Antibody replacements against formate dehydrogenase

The target is formate dehydrogenase from Sphingomonadaceae: MSDHAMMSTDERLAYMAEHILRNFATRGEDEAIEATAEHIGLYWDPSMKARATAMADEPGVPLSEAARAVFRRLGEEQPLT

The starting antibody Fv, its heavy (HC) and light (LC) chains each numbered sequentially: VH: QVQLQESGPGLVKPSETLSLTCTVSGFSVSRYNLHWVRQAPGKGLEWLGVINYKGNTKYNTPFTSRLTISVDTSKNQFSLKLSSVTAADTAVYYCARNYNQAFDHWGQGTLVTVSS VL: EIVLTQSPDFQSVTPKEKVTITCRASQSVDLILHWYQQKPDQSPKLLIKHASILQSGIPSRFSGSGSGTDFTLTINSLEAEDAATYYCQQAHSKPITFGQGTKLEIK

Backbone model:
């Protein structure tokens, strides 16, 4: 069973954020969060960013603390590309 | 408590520079995308521009040659300068904070009249 | 530039009735469409973000729907304090643009 094929949109966004966070893991948590939010702001489609930022503020959405912090940071400020 | 407040001269002469400051409290100007929006008397809302966390700006097309938005983090303020004004620039000017791509908090607005 | 066209421009309505305001975008804005309320001599207030998400503190009689190019703001049981001008706004693409506004008055 492929995890990618069975995921909802919310689950895909959370999974992608965790993957990006892991790529920055050696930088320390705060820097990894900032770098991940910057990456998402630059490269994700507008609808993905809109849903991700909404997820951060919704109770009951299953997000790790780090992924929620990424999406909250994304909602505060984004690159102007 | 999040607050934004516009300040500056209410009367500006044609061809001069309109200069406004937005003073904020309850959040840091370096943490949010911050916008200027205006509304001519009896008219709709017009977006002017934005400044982001790196100090980069983006301006609405008609204003690219006349508008400067800047930030002063030590005073927790951001500002607008609009050069070469005409009567068409008479409006209420609002500063606004962006969260989740929407303007979740607005200043009270300040009327600027361009008149000789 | 994405043009937002609201309908109607003006509506006089009876309290307790349902009010529907539409916003049509000249090209897709996905879900990045927001609604604001502006009362006379006040700044705009965010009602609905991302087409359908009610902003904290806004009464549940307000709702929004739509995606792409066609969006609707609904007030399910109009109250007297809802007399205001309503604006849609897209933030999908810069420049950020607003609809021309819909003024609601109470009969």
């Amino acid at each position: 069973m492929s995890d990618h094929a069975m995921m909802s949109t919310d689950e895909r966004l959370a999974y992608m954020a965790e993957h990006i966070l892991r790529n920055f893991a050696t930088r320390g948590e705060d820097e990894a969060i900032e770098a991940t939010a910057e990456h998402i702001g630059l490269y994700w489609d507008p609808s993905m960013k809109a849903r991700a930022t909404a997820m951060a503020d919704e109770p009951g959405v299953p997000l790790s603390e780090a992924a929620r912090a990424v999406f909250r940071r994304l909602g505060e400020e984004q690159p102007l590309t | 408590q999040v607050q934004l407040q516009e300040s500056g001269p209410g009367l500006v002469k044609p061809s001069e520079t309109l200069s406004l400051t937005c003073t904020v409290s309850g959040f840091s100007v370096s943490r949010y995308n911050l916008h200027w929006v205006r509304q001519a008397p009896g008219k709709g809302l017009e977006w002017l521009g934005v400044i982001n966390y790196k100090g980069n700006t983006k301006y609405n097309t008609p204003f690219t040659s006349r508008l400067t938005i800047s930030v002063d983090t030590s005073k927790n303020q951001f500002s607008l300068k609009l050069s070469s004004v005409t009567a068409a620039d008479t409006a209420v000017y609002y500063c606004a904070r962006n969260y989740n791509q929407a303007f979740d908090h607005w200043g009270q607005g300040t009327l600027v009249t361009v008149s000789s | 530039e994405i043009v937002l066209t609201q309908s109607p421009d003006f509506q006089s309505v009876t309290p307790k009735e349902k009010v529907t305001i539409t916003c049509r975008a000249s090209q897709s804005v996905d879900l990045i469409l927001h609604w604001y309320q502006q009362k006379p001599d006040q700044s705009p207030k965010l009602l609905i973000k991302h087409a359908s998400i009610l902003q904290s503190g806004i009464p549940s009689r307000f709702s929004g729907s739509g995606s792409g190019t066609d969006f609707t703001l609904t007030i399910n049981s109009l109250e007297a304090e809802d007399a205001a001008t309503y604006y849609c706004q897209q933030a999908h693409s810069k420049p950020i643009t607003f609809g021309q506004g819909t003024k609601l008055e109470i009969k």

All structures and binding outcomes here come from computation, not measurement.

Round 1. How does HC Arg31Ser/Asn52Ser/Asn98Gln compare with the starting design? Result: it scores far below and is dropped. HC Arg31 originally forms a salt bridge with target Glu76 and contacts target Arg73, HC Asn52 rests against target Leu80, and HC Asn98 grazes target Gly75 and Glu76. The variant has no reliable predicted placement. Serine cannot keep the salt bridge, a plausible cost, but the three effects cannot be separated.

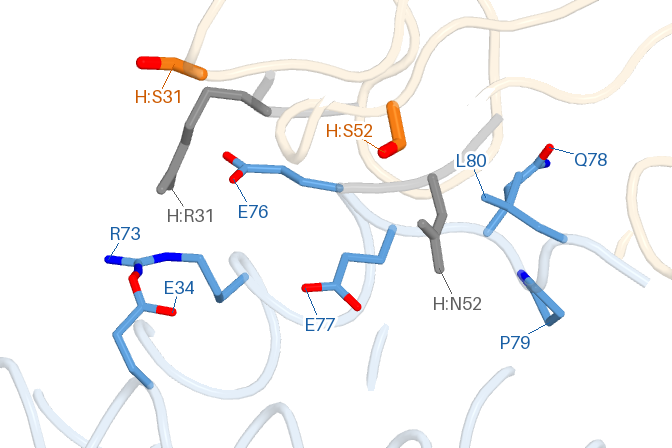
HC Arg31Ser/Asn52Ser, old side chains gray and new ones orange, with target residues including Arg73, Glu76 and Leu80 in blue. These views use one predicted model apiece and draw its polar contacts as dashes; only those that persist from model to model count as bonds in the text.

Round 2. What does HC Asn33Ile/Tyr53Thr/Tyr99His do? Result: the score falls below that of the start, which stays. The original residues all make hydrogen bonds: HC Asn33 to the backbone of target Glu76 and Gln78, HC Tyr53 to target Glu77, and HC Tyr99 to target Asp57. The new contacts are uncertain, but removing an amide and shrinking two tyrosines may sacrifice both polar bonding and packing.

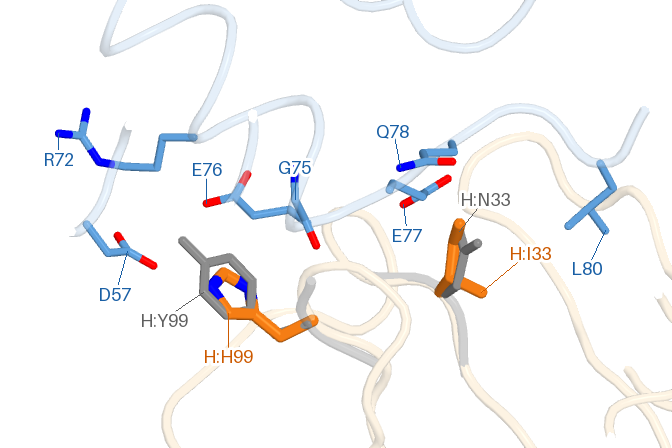
HC Asn33Ile/Tyr99His, laid onto the earlier pose, near target Asp57, Glu76 and Glu77.

Round 3. How does HC Tyr53Arg with LC Asp30Tyr fare? Result: it scores above the start and becomes the best design so far. HC Arg53 forms a salt bridge with target Glu77, though it lies near the similarly charged target Arg73. LC Tyr30 spreads its ring over target Pro46, Ser47 and Ala50, where aspartate meets only Ser47. The antibody shifts, bringing HC Tyr99 against target Arg72 and costing HC Arg31 its salt bridge. Either replacement could supply the gain.

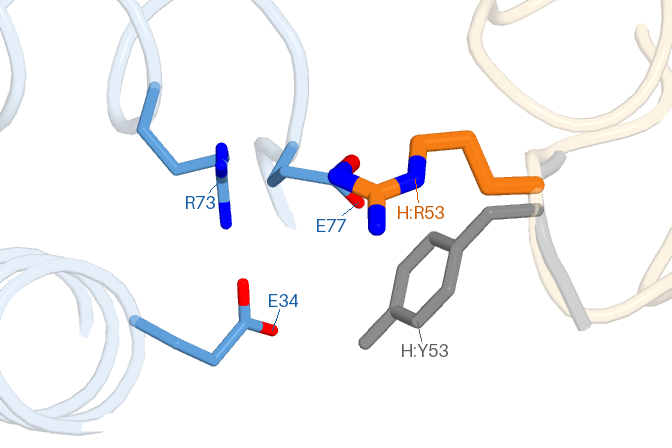
HC Tyr53Arg, with the old binder laid onto the new pose, near target Glu34, Arg73 and Glu77.

Round 4. What is the effect of LC Ile96Trp? Result: it scores about level with the best design so far and is not kept. Neither side chain at this CDR-L3 position holds a lasting target contact, which may explain why the added bulk matters little.

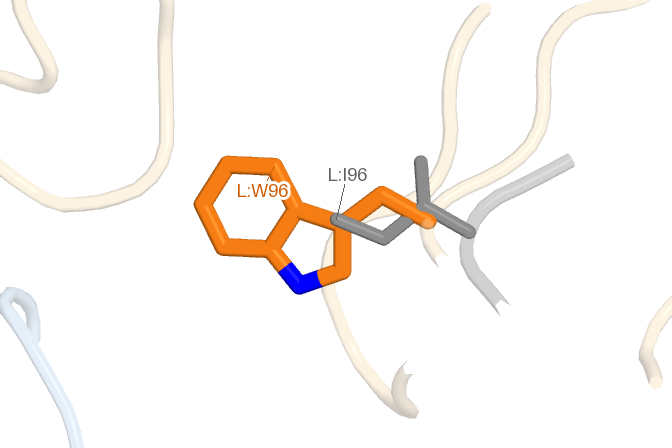
LC Ile96Trp, with no target residue close enough to draw.

Round 5. Where does HC Arg53Tyr with LC Tyr30Asp/Ile32Val land? Result: far below the best design so far, which stands. It undoes round 3, removing the charge that pairs with target Glu77 and the ring over target Pro46, and it shortens LC Ile32, which lies against target Ala50. No dependable pose emerges, so lost pairing and packing is only a likely explanation.

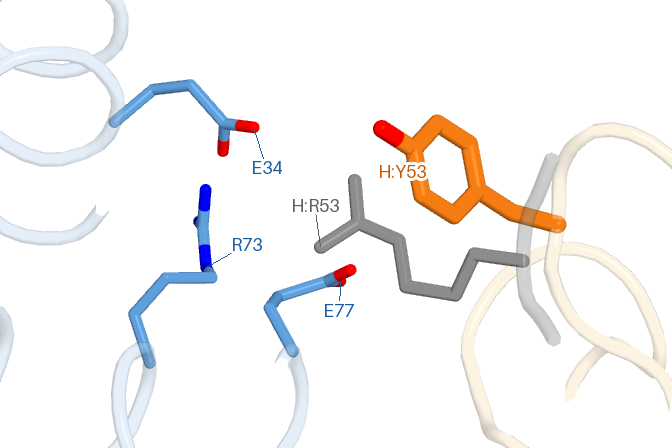
HC Arg53Tyr, laid onto the earlier pose, beside target Glu34, Arg73 and Glu77.

Round 6. What follows from HC Asn100Ser with LC Ile53Leu? Result: the pair scores far below the best design so far and is discarded. HC Asn100, in CDR-H3, hydrogen-bonds to target Asp57 and the backbone of target Thr53, while LC Ile53 sits against target Ala54 and Glu58. The variant cannot be placed with confidence. Serine may be too short to span both partners, and leucine's different branching may fit less well.

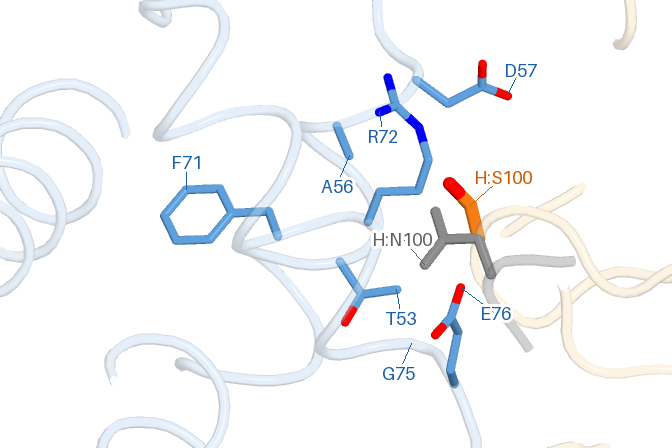
HC Asn100Ser among target Thr53, Asp57, Arg72 and Gly75.

Round 7. How does LC His92Tyr score? Result: roughly even with the best design so far, so histidine stays. Tyrosine reaches target Pro46, whereas histidine has no persistent contact. Aromatic rings often stack well on proline, but this contact brings no evident benefit here.

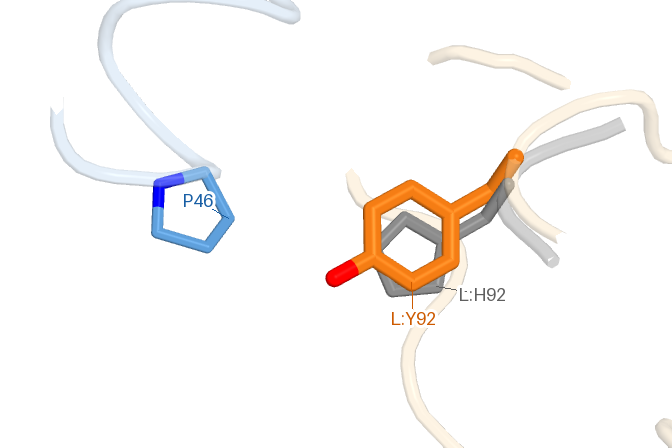
LC His92Tyr beside target Pro46.

Round 8. What happens with HC Asn52Ser/Arg53Tyr? Result: the score is essentially unchanged, and neither replacement is kept. HC Ser52 gives up only a glancing contact with target Leu80. HC Tyr53 trades the salt bridge for hydrogen bonds to target Glu34 and Glu77 and packing against target Arg73 and Glu77. Tyrosine thus seems a fair substitute, which points to the LC replacements as the likelier causes in rounds 3 and 5.

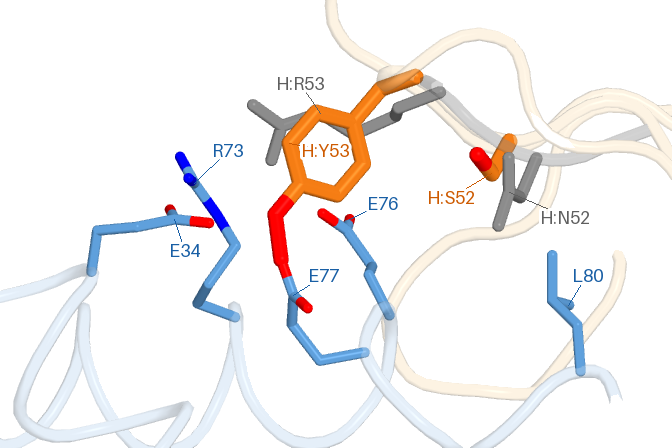
HC Asn52Ser/Arg53Tyr near target Glu34, Arg73, Glu77 and Leu80.

Round 9. What does LC Ser52Tyr change? Result: it scores above the best design so far and is carried forward. Serine at this CDR-L2 position has no stable target contact. Tyrosine lies against target Glu58 and hydrogen-bonds to both it and target Arg51. The gain probably comes from its longer reach and a hydroxyl that can both donate and accept hydrogen bonds.

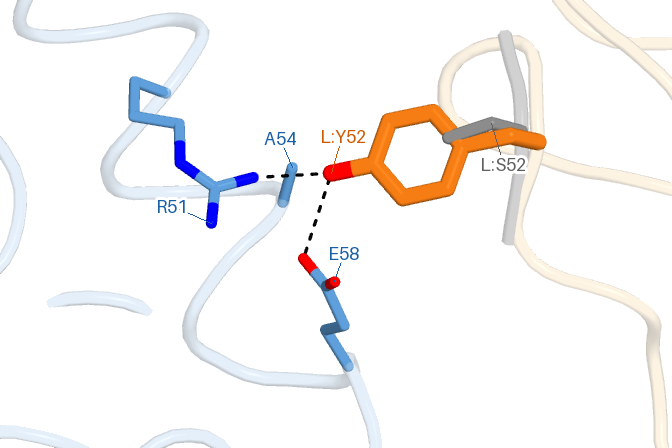
LC Ser52Tyr with target Arg51, Ala54 and Glu58.

Round 10. How does the design respond to HC Arg53Glu? Result: it scores far below the best design so far, and arginine stays. Arginine here forms salt bridges with target Glu76 and Glu77, while the glutamate variant has no trustworthy pose. Since neutral tyrosine is tolerated in round 8, repulsion from this acidic patch is a likelier cause than the loss of positive charge alone.

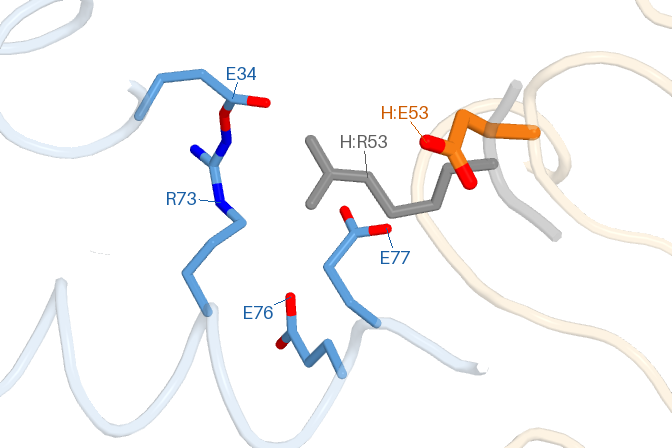
HC Arg53Glu near target Glu34, Arg73, Glu76 and Glu77.

Round 11. What comes of HC Asn52Phe/Asn100Leu with LC His50Tyr? Result: the set scores below the best design so far and is dropped. HC Leu100 touches target Asp57, Arg72 and Gly75 but loses asparagine's hydrogen bonds, and neighboring HC Gln101 lets go of target Thr53. HC Phe52 meets target Pro79 instead of Leu80, while LC Tyr50 preserves histidine's contacts with target Thr53 and Ala54. The lost hydrogen bonds are a plausible cause, though no replacement is isolated.

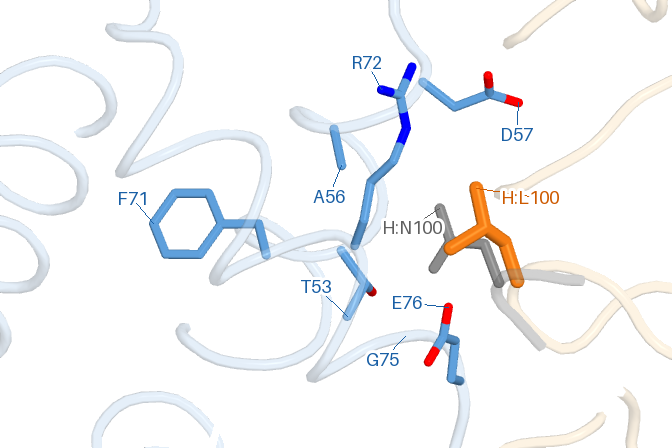
HC Asn100Leu among target Thr53, Asp57, Arg72 and Gly75.

Round 12. How does HC Tyr99Leu with LC Tyr30Asp compare? Result: its score lies far below the best design so far, so both tyrosines remain. HC Tyr99 packs against and hydrogen-bonds to target Arg72, which leucine only brushes. LC Asp30 touches target Ala50 in place of Pro46 and Ser47. LC Leu31 also loses target Ala50, and LC Lys94 loses target Leu80. Either ring, or both, may help seat the antibody.

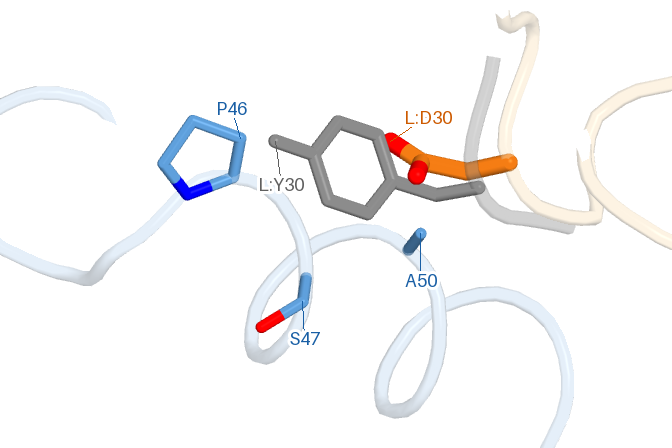
LC Tyr30Asp beside target Pro46, Ser47 and Ala50.

Round 13. What does LC Lys94Asn/Ile96Trp do? Result: it scores on a par with the best design so far and is not adopted. The shorter LC Asn94 only skims target Leu80, where lysine packs, and LC Trp96 again finds no steady partner. Gains elsewhere, including a salt bridge from HC Lys54 to target Glu34, may offset the loss.

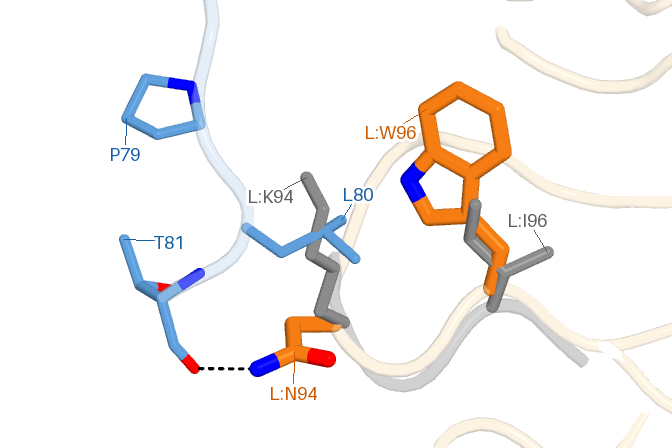
LC Lys94Asn/Ile96Trp with target Pro79, Leu80 and Thr81.

Round 14. Where does HC Asn98Gln/Gln101Met with LC Ala91Ser score? Result: above the best design so far, and all three are carried forward. HC Gln98, a carbon longer than asparagine, turns a faint contact with target Gly75 into a hydrogen bond to its backbone. HC Met101 loses glutamine's hydrogen bonds to target Thr53 and Gly75, but still packs against both and adds target Gln78. Neither residue at LC 91 engages the target consistently. The contacts suggest the CDR-H3 pair is responsible, without proving it.

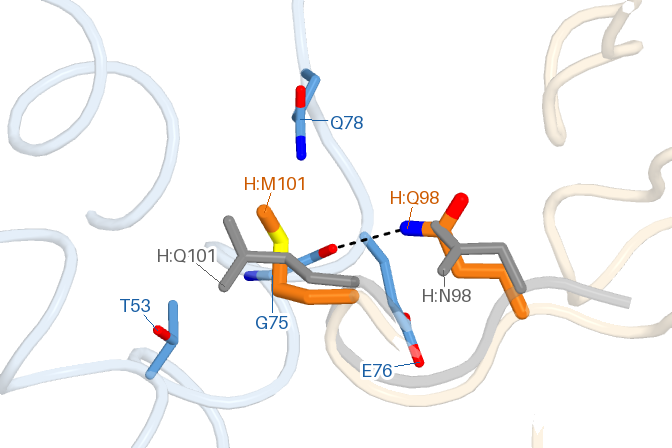
HC Asn98Gln/Gln101Met near target Thr53, Gly75, Glu76 and Gln78.

Round 15. How does LC His92Tyr/Ile96Trp fare? Result: it scores above the best design so far and is kept. Where histidine grazes target Pro46, LC Tyr92 nestles against target Pro46, Leu80 and Thr81. HC Met101 and LC Ile32 also reach target Leu80, although HC Gln98 loses its hydrogen bond. LC Trp96 still has no lasting target contact, so contacts do not explain any part it plays. Each replacement scores level alone earlier, so the gain may depend on their pairing or on the intervening changes.

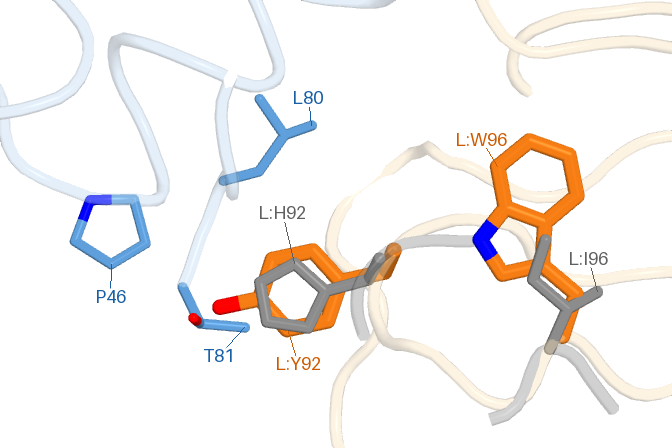
LC His92Tyr/Ile96Trp with target Pro46, Leu80 and Thr81.

The best design overall comes from round 15 and scores far above the start, with a confidently predicted interface. It carries HC Tyr53Arg/Asn98Gln/Gln101Met and LC Asp30Tyr/Ser52Tyr/Ala91Ser/His92Tyr/Ile96Trp.

Its sequence: VH: QVQLQESGPGLVKPSETLSLTCTVSGFSVSRYNLHWVRQAPGKGLEWLGVINRKGNTKYNTPFTSRLTISVDTSKNQFSLKLSSVTAADTAVYYCARQYNMAFDHWGQGTLVTVSS VL: EIVLTQSPDFQSVTPKEKVTITCRASQSVYLILHWYQQKPDQSPKLLIKHAYILQSGIPSRFSGSGSGTDFTLTINSLEAEDAATYYCQQSYSKPWTFGQGTKLEIK

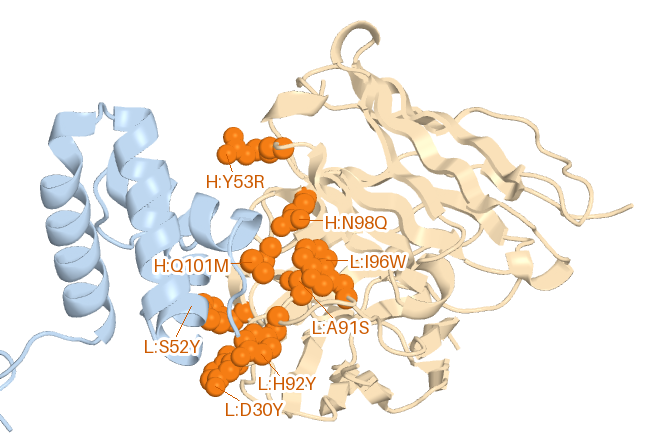
The whole final complex, target pale blue and antibody pale orange, with side chains that differ from the start as orange spheres.

Against this target, the predictions favor light-chain tyrosines: LC 30 over target Pro46, Ser47 and Ala50, LC 52 bridging target Arg51 and Glu58, and LC 92, alongside LC Trp96, against target Pro46 and Leu80. LC Tyr52 has the clearest support, because it helps on its own. Nonpolar LC Leu31, Ile32 and Ile53 and HC Met101 cover target Ala50, Thr53, Ala54 and Leu80.

On the heavy chain, the predictions favor hydrogen bonding from HC Asn100 to target Thr53 and Asp57, HC Tyr99 against target Arg72, and arginine or tyrosine at HC 53 facing target Glu77. They most clearly disfavor glutamate at HC 53. On the weaker evidence of combined replacements, they also argue against aspartate at LC 30, serine or leucine at HC 100, and histidine or leucine at HC 99.